# Side-chain replacements in a minibinder against elongation factor 1-beta

The starting design was a helical minibinder of 63 residues, modelled with its second and third helices lying against the strands and loops of its target, elongation factor 1-beta from Cuniculiplasma. All structures and binding outcomes described here were computed, not measured.

Target sequence: MADVAITFSVLPEESDSDLNQMSEKIKGSLKDQCRISNLEIKEIAFGLKKISLEVVVRDDEGQQDKIEEILRGISGVGQVDAEDMSLV

Starting design: PSEEERERRRIIREIRELLRNKPMRSERLRQIILDLIDREVAKGPADVEELRKLLNFVKMIVQ

In silico complex, binder last:
């Protein structure tokens, strides 16, 4: 049984959201759930930005869904998508 | 029209069609993207590379 890295795109509900504050909320919400291996604010296009979040979890069923639910529950988060999953 | 203008129109049309025809978890995000396109078009010819980035993003987030 191996660990997996899951990459999420986390998008704010408002285009003018404070993504630094949202990043801190993400770190706080996940601190007891998984390891965050990377968190970056990335530009998409035309000034629209997202948070790119990489976490590492055990390759157990339901881990992606659990983390998505936590992220979607954070105030100001508009959309969460899992982009990629790879063994580490 | 130039190749660049044809490509710009094609990308904008595809983004709008994806957003119109496919559901998203966030209806507010859908409206944000549609409004962004309208504002950028009103400023003049939108940057084609930025449009390509936006299209790729829209493809990722629609269901």
């Amino acid at each position: 049984m191996a660990d997996v890295a899951i990459t999420f795109s986390v998008l704010p509900e408002e285009s003018d959201s404070d993504l630094n504050q949202m990043s801190e909320k993400i770190k706080g919400s996940l601190k007891d759930q998984c390891r965050i291996s990377n968190l970056e604010i990335k530009e998409i296009a035309f000034g629209l930005k997202k948070i790119s979040l990489e976490v590492v979890v055990r390759d157990d069923e339901g881990q992606q869904d659990k983390i998505e639910e936590i992220l979607r529950g954070i105030s100001g988060v508009g959309q969460v998508d899992a982009e990629d999953m790879s063994l580490v | 029209p130039s190749e660049e203008e044809r490509e710009r129109r094609r990308i904008i049309r595809e983004i709008r069609e994806l957003l119109r025809n496919k559901p998203m978890r966030s209806e507010r995000l859908r409206q944000i993207i549609l409004d962004l396109i309208d504002r950028e078009v009103a400023k003049g010819p939108a940057d084609v590379e930025e449009l390509r980035k936006l299209l790729n993003f829209v493809k990722m987030i629609v269901q």

At one end of the interface, the binder's Leu36, Glu40, Ala46, Glu50, Leu51 and Leu54 gathered around Phe46, on a target loop. Along the strands, binder Phe57 rested on target Leu11 and Ile44, binder Leu29 on target Leu11 and Gln79, and binder Met60 on target Glu83, while the backbone of binder Ile61 hydrogen-bonded to target Gln79. The binder's Arg28 and Ile32 met the acidic target loop containing Glu13 and Glu14, and its Arg25 lay against target Arg72.

In each round, replacements were made in the best binder so far, called the baseline, and the result was compared with it.

## 1. L29E/A46K

The paired replacement L29E/A46K was predicted to weaken binding greatly and was discarded. Leu29, in helix 2, had touched target Leu11 and Gln79, and Ala46, in a binder loop, had touched target Phe46. The variant could not be placed reliably on the target, so its contacts are unknown. Bringing charges against nonpolar side chains was probably costly, although neither replacement could be blamed individually.

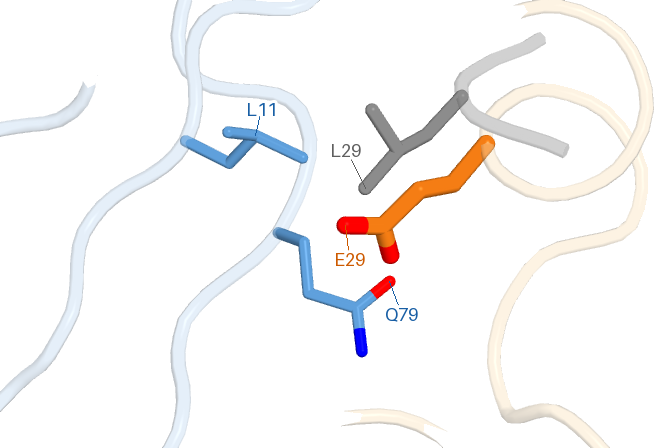
L29E beside target Leu11 and Gln79, with the old side chain in gray, the new one in orange and target residues in blue. In every panel, a dashed line is a polar contact in that particular model; a bond that most other predictions lack is treated as absent in the text.

## 2. L54E/F57W

L54E/F57W, in helix 3, was far inferior by the score. Leu54 had lain against target Phe46, and Phe57 against target Leu11 and Ile44; after the change, no trustworthy binding arrangement emerged. The cost of burying a carboxylate, the bulk of tryptophan, or both may have disrupted this hydrophobic patch. The starting design remained the baseline.

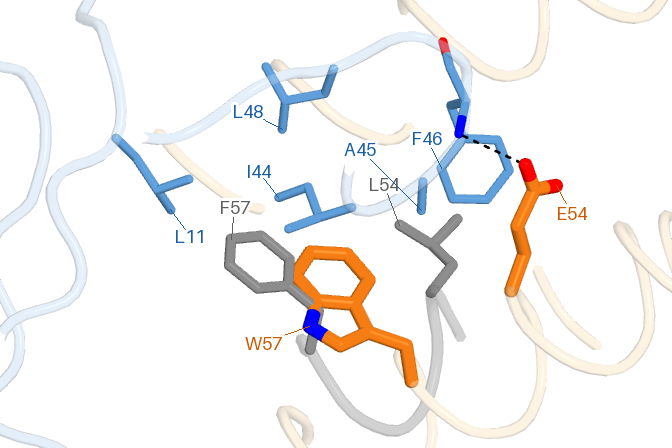
L54E and F57W with target Leu11, Ile44, Ala45, Phe46 and Leu48.

## 3. K53N

K53N left predicted binding about the same and was not adopted in this round. Lysine and asparagine alike only grazed target Ile44 and Ala45 from helix 3, suggesting that neither the length nor the charge of the lysine contributed much.

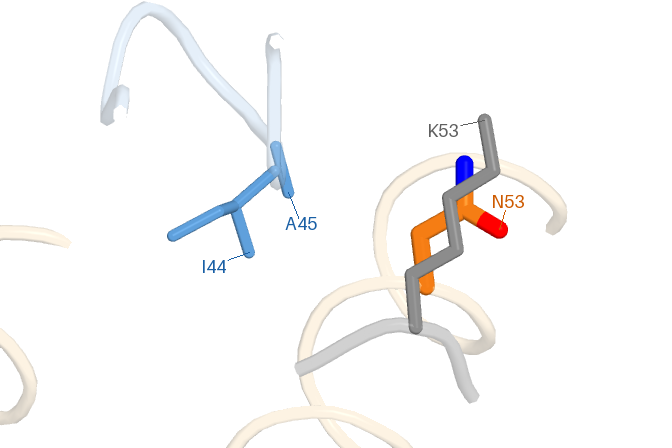
K53N near target Ile44 and Ala45.

## 4. R25Q

R25Q was predicted to strengthen binding and entered the baseline. Arg25, in the loop before helix 2, had held its positive charge close to that of target Arg72. Glutamine instead hydrogen-bonded to that arginine and to the backbone of target Val80, and rested against target Gln79. A neutral amide can both donate and accept hydrogen bonds, so the gain plausibly came from exchanging repulsion for well-matched polar contacts.

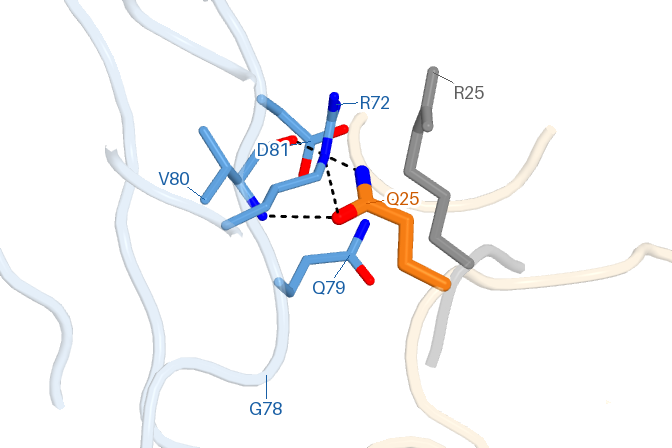
R25Q with target Arg72, Gln79 and Val80.

## 5. S26P

S26P, in the same loop, proved inferior by the score and was rejected. Serine had hydrogen-bonded to target Glu13 and touched target Gly78. Proline touched target Gly78 and Gln79 but had no hydroxyl to offer, and the neighbouring binder Gln25 lost its hydrogen bonds. The constrained proline backbone may have reshaped the loop, at a cost that a new salt bridge from binder Arg28 to target Glu13 did not repay.

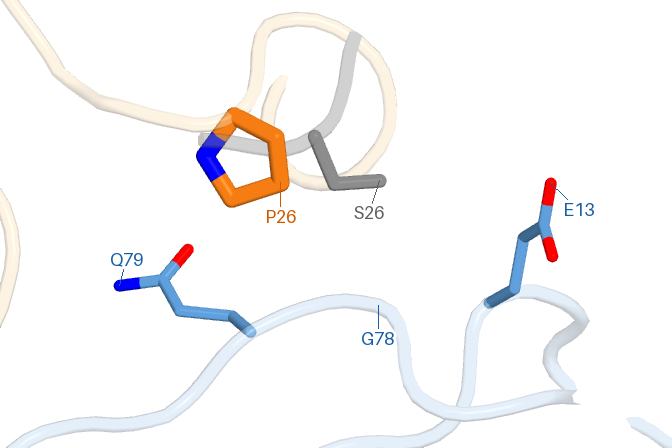
S26P with target Glu13, Gly78 and Gln79.

## 6. I33S

The helix 2 replacement I33S was predicted to weaken binding, so isoleucine stayed. Ile33 had only brushed target Leu48, and serine made no lasting contact with the target. Farther away, binder Gln25 lost its hydrogen bonds to target Arg72 and Val80. Isoleucine may therefore have mattered indirectly, by supporting the packing that positioned other binder residues.

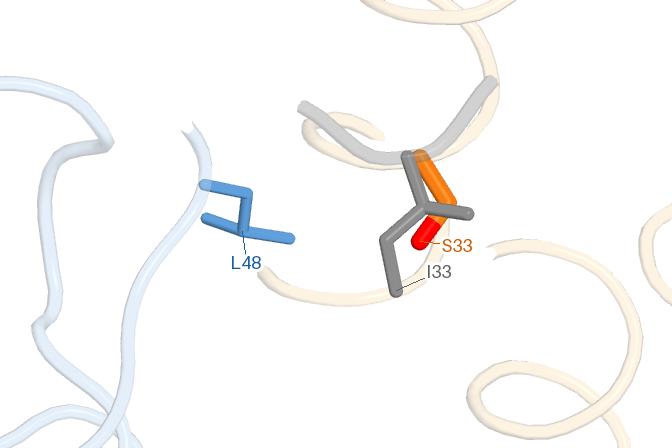
I33S near target Leu48.

## 7. R28K

With R28K, the design was superior by the score and became the baseline. Arg28, in helix 2, had touched target Glu13 and Glu14 but formed a salt bridge only with the latter. Lysine bridged to both, and binder Glu50 gained a contact with target Ala45. The charge was unchanged, so the compact ammonium group perhaps fitted this acidic loop better than the broad guanidinium had.

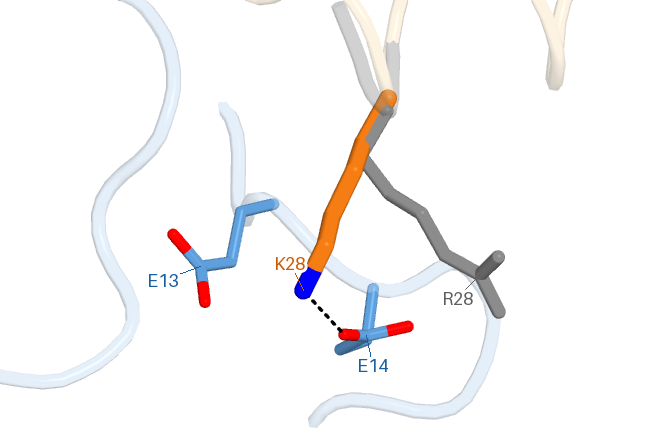
R28K with target Glu13 and Glu14.

## 8. E27D

E27D made no appreciable difference to predicted binding and was set aside. Neither acid at this helix 2 position kept a contact with the target, so shortening the side chain while preserving its charge presumably left the interface undisturbed.

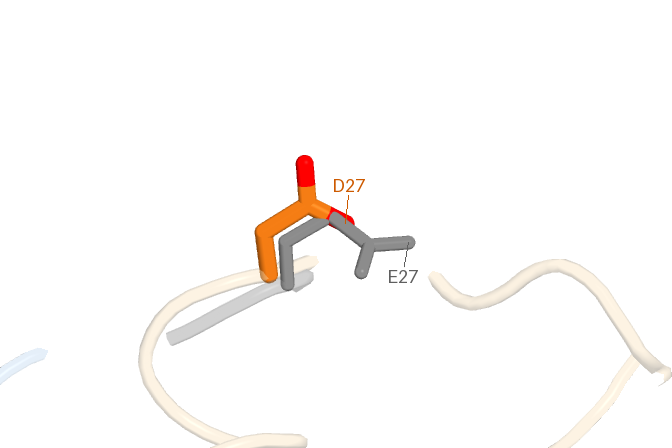
E27D, with no target residue near enough to be drawn.

## 9. I32V

I32V was about level with the baseline by the score and was not retained. From helix 2, valine lay against target Glu14 and Ser15 just as isoleucine had. The extra carbon of isoleucine appeared dispensable against this polar loop.

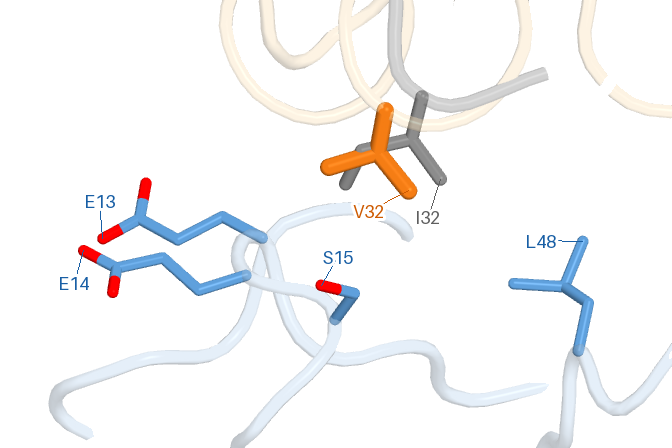
I32V with target Glu13, Glu14, Ser15 and Leu48.

## 10. K22R

After K22R, predicted binding was essentially unchanged, and the baseline stood. This loop position had no persistent target partner with either residue. Exchanging lysine and arginine had mattered at binder position 28, but here there was apparently no target carboxylate to distinguish them.

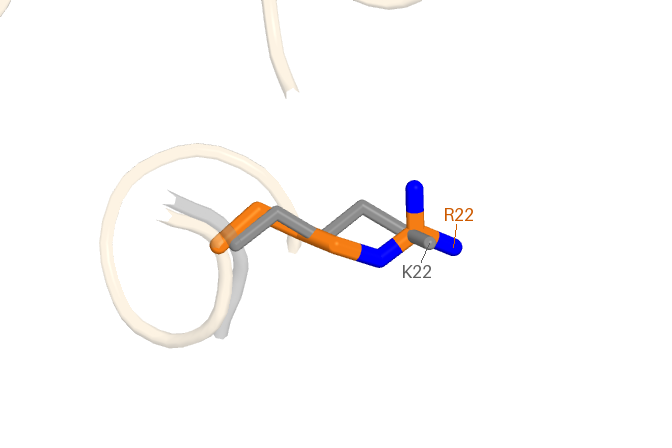
K22R, with no target residue within drawing range.

## 11. I61R

I61R, near the end of helix 3, was predicted to weaken binding severely and was discarded. Ile61 had rested on target Gln79 and hydrogen-bonded to it through the binder backbone. Arginine exchanged these contacts for a hydrogen bond to target Ser9 and salt bridges with target Asp81 and Glu83. It also approached the positive target Lys50, while binder Met60 lost contact with target Glu83. Exposed salt bridges often yield little because water competes for the charges, and the repulsion and lost contacts may have outweighed them.

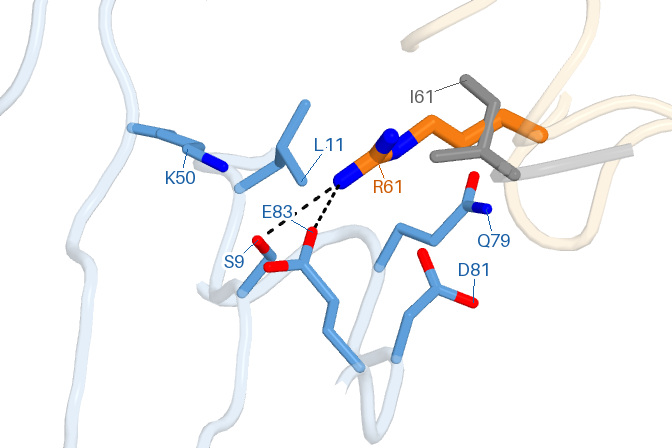
I61R with target Ser9, Lys50, Gln79, Asp81 and Glu83.

## 12. Q25E

Q25E was inferior by the score, and glutamine was kept. Glutamate formed a salt bridge with target Arg72 but gave up the packing and backbone hydrogen bond with target Val80; binder Ile61 also ceased to pack against target Gln79. A carboxylate cannot donate hydrogen bonds as an amide does. Since glutamine had now surpassed both arginine and glutamate, the site seemed to reward hydrogen-bonding fit more than either charge.

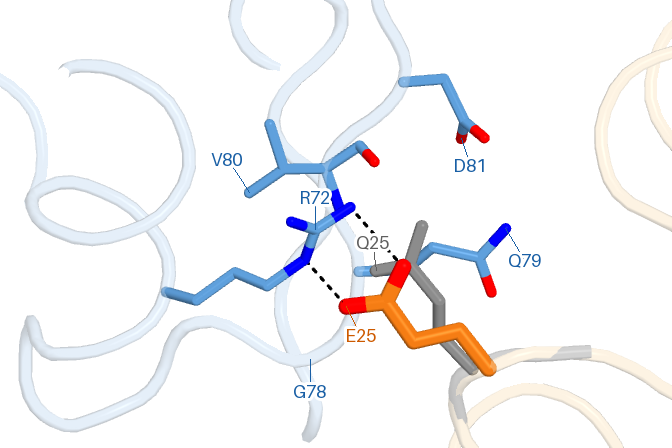
Q25E with target Arg72, Gln79, Val80 and Asp81.

## 13. K28P/I61L

Together, K28P/I61L were predicted to weaken binding and were dropped. Proline still touched target Glu13 but lost the lysine's salt bridges to target Glu13 and Glu14, and may have strained helix 2. Leucine only skimmed target Gln79 and Asp81, without the packing and backbone hydrogen bond of isoleucine. Either replacement, or both, could have caused the decline.

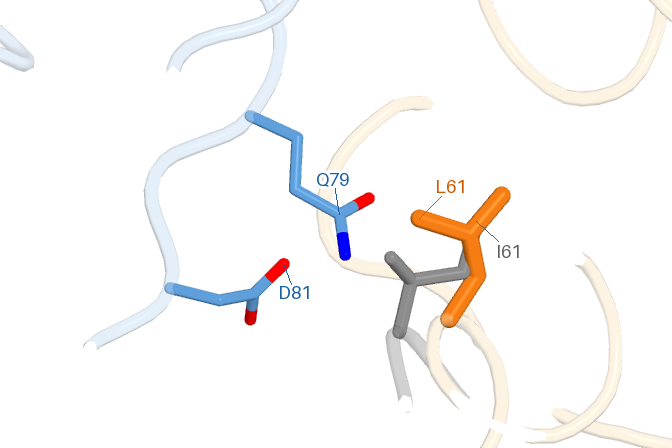
I61L with target Gln79 and Asp81.

## 14. E40Y

By the score, E40Y in helix 2 was inferior, and it was not carried forward. Tyrosine lay against target Phe46 as glutamate had, but binder Leu36 lost its contact with that ring and met target Leu48 instead. Although aromatic rings often pair well, the larger side chain may have crowded a site that was already well enclosed.

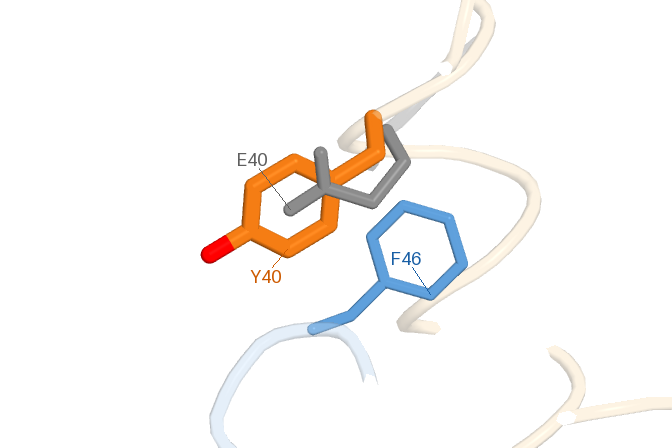
E40Y beside target Phe46.

## 15. I33N

I33N was predicted to weaken binding and left the baseline unchanged. Asparagine, like isoleucine, made only glancing contact with target Leu48, so the direct contacts did not explain the result, though binder Glu50 did lose its contact with target Ala45. Taken with I33S, the outcome suggested that helix 2 needed a hydrophobic side chain here for structural support.

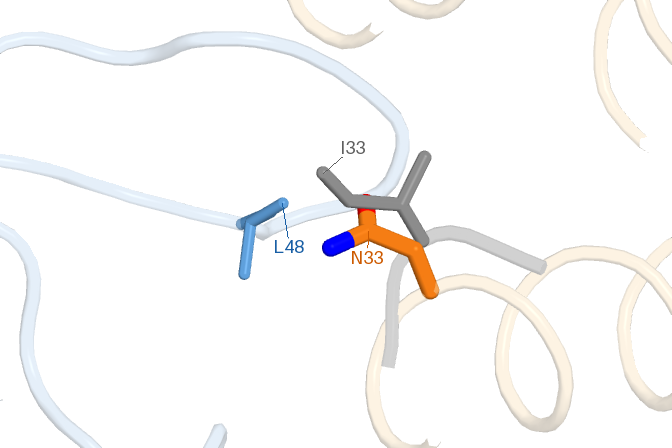
I33N near target Leu48.

## 16. L29V/K53N

L29V/K53N was superior by the score, and both replacements were kept. Whereas Leu29 had touched target Leu11 and Gln79, valine sat against target Gly78 and Gln79. A backbone hydrogen bond to target Gln79 appeared at binder Ser26 and disappeared at binder Ile61, and binder Leu36 reached target Leu48. Asn53, like the lysine before it, scarcely met target Ile44 and Ala45.

Because K53N alone had been neutral, L29V was the likelier source of the gain, although that test had used an earlier baseline. The shorter side chain may have let the start of helix 2 settle closer to the target strand.

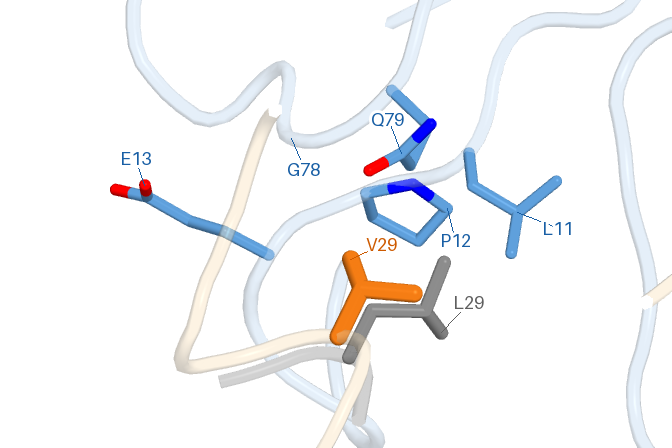
L29V with target Leu11, Gly78 and Gln79.

## The final design and the preferences of the target

The best design combined R25Q/R28K/L29V/K53N. It was far superior to the starting design by the score, and its interface was predicted with confidence.

Final design: PSEEERERRRIIREIRELLRNKPMQSEKVRQIILDLIDREVAKGPADVEELRNLLNFVKMIVQ

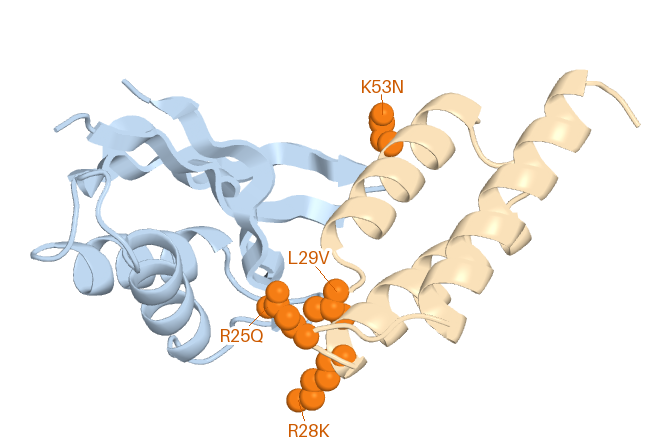
The whole final complex, with the target in pale blue, the binder in pale orange and side chains that differ from the start as orange spheres.

The predictions favored a binder that kept target Phe46 enclosed by its own Leu36, Ala46, Leu51 and Leu54, together with Glu40 and Glu50, and that covered target Leu11 and Ile44 with its Phe57. Tyrosine at binder position 40 was disfavored, as were both paired replacements that put new charges into the nonpolar contacts.

Along the target strand from Gly78 to Asp81, the predictions favored a neutral amide at binder position 25, which in the final model hydrogen-bonded to target Arg72, Asp81 and the Val80 backbone. They also favored serine over proline at binder position 26, isoleucine over arginine at 61, and probably a small hydrophobic residue at 29. Facing the acidic target loop, lysine was preferred at binder position 28, although only its salt bridge to target Glu14 persisted in the final model.

Binder positions 22, 27, 32 and 53 tolerated the modest changes tried, whereas position 33 favored isoleucine over small polar residues despite its marginal contact. Overall, the predictions argued against placing a positive charge beside target Arg72, and against acquiring salt bridges at the expense of close packing and backbone hydrogen bonds.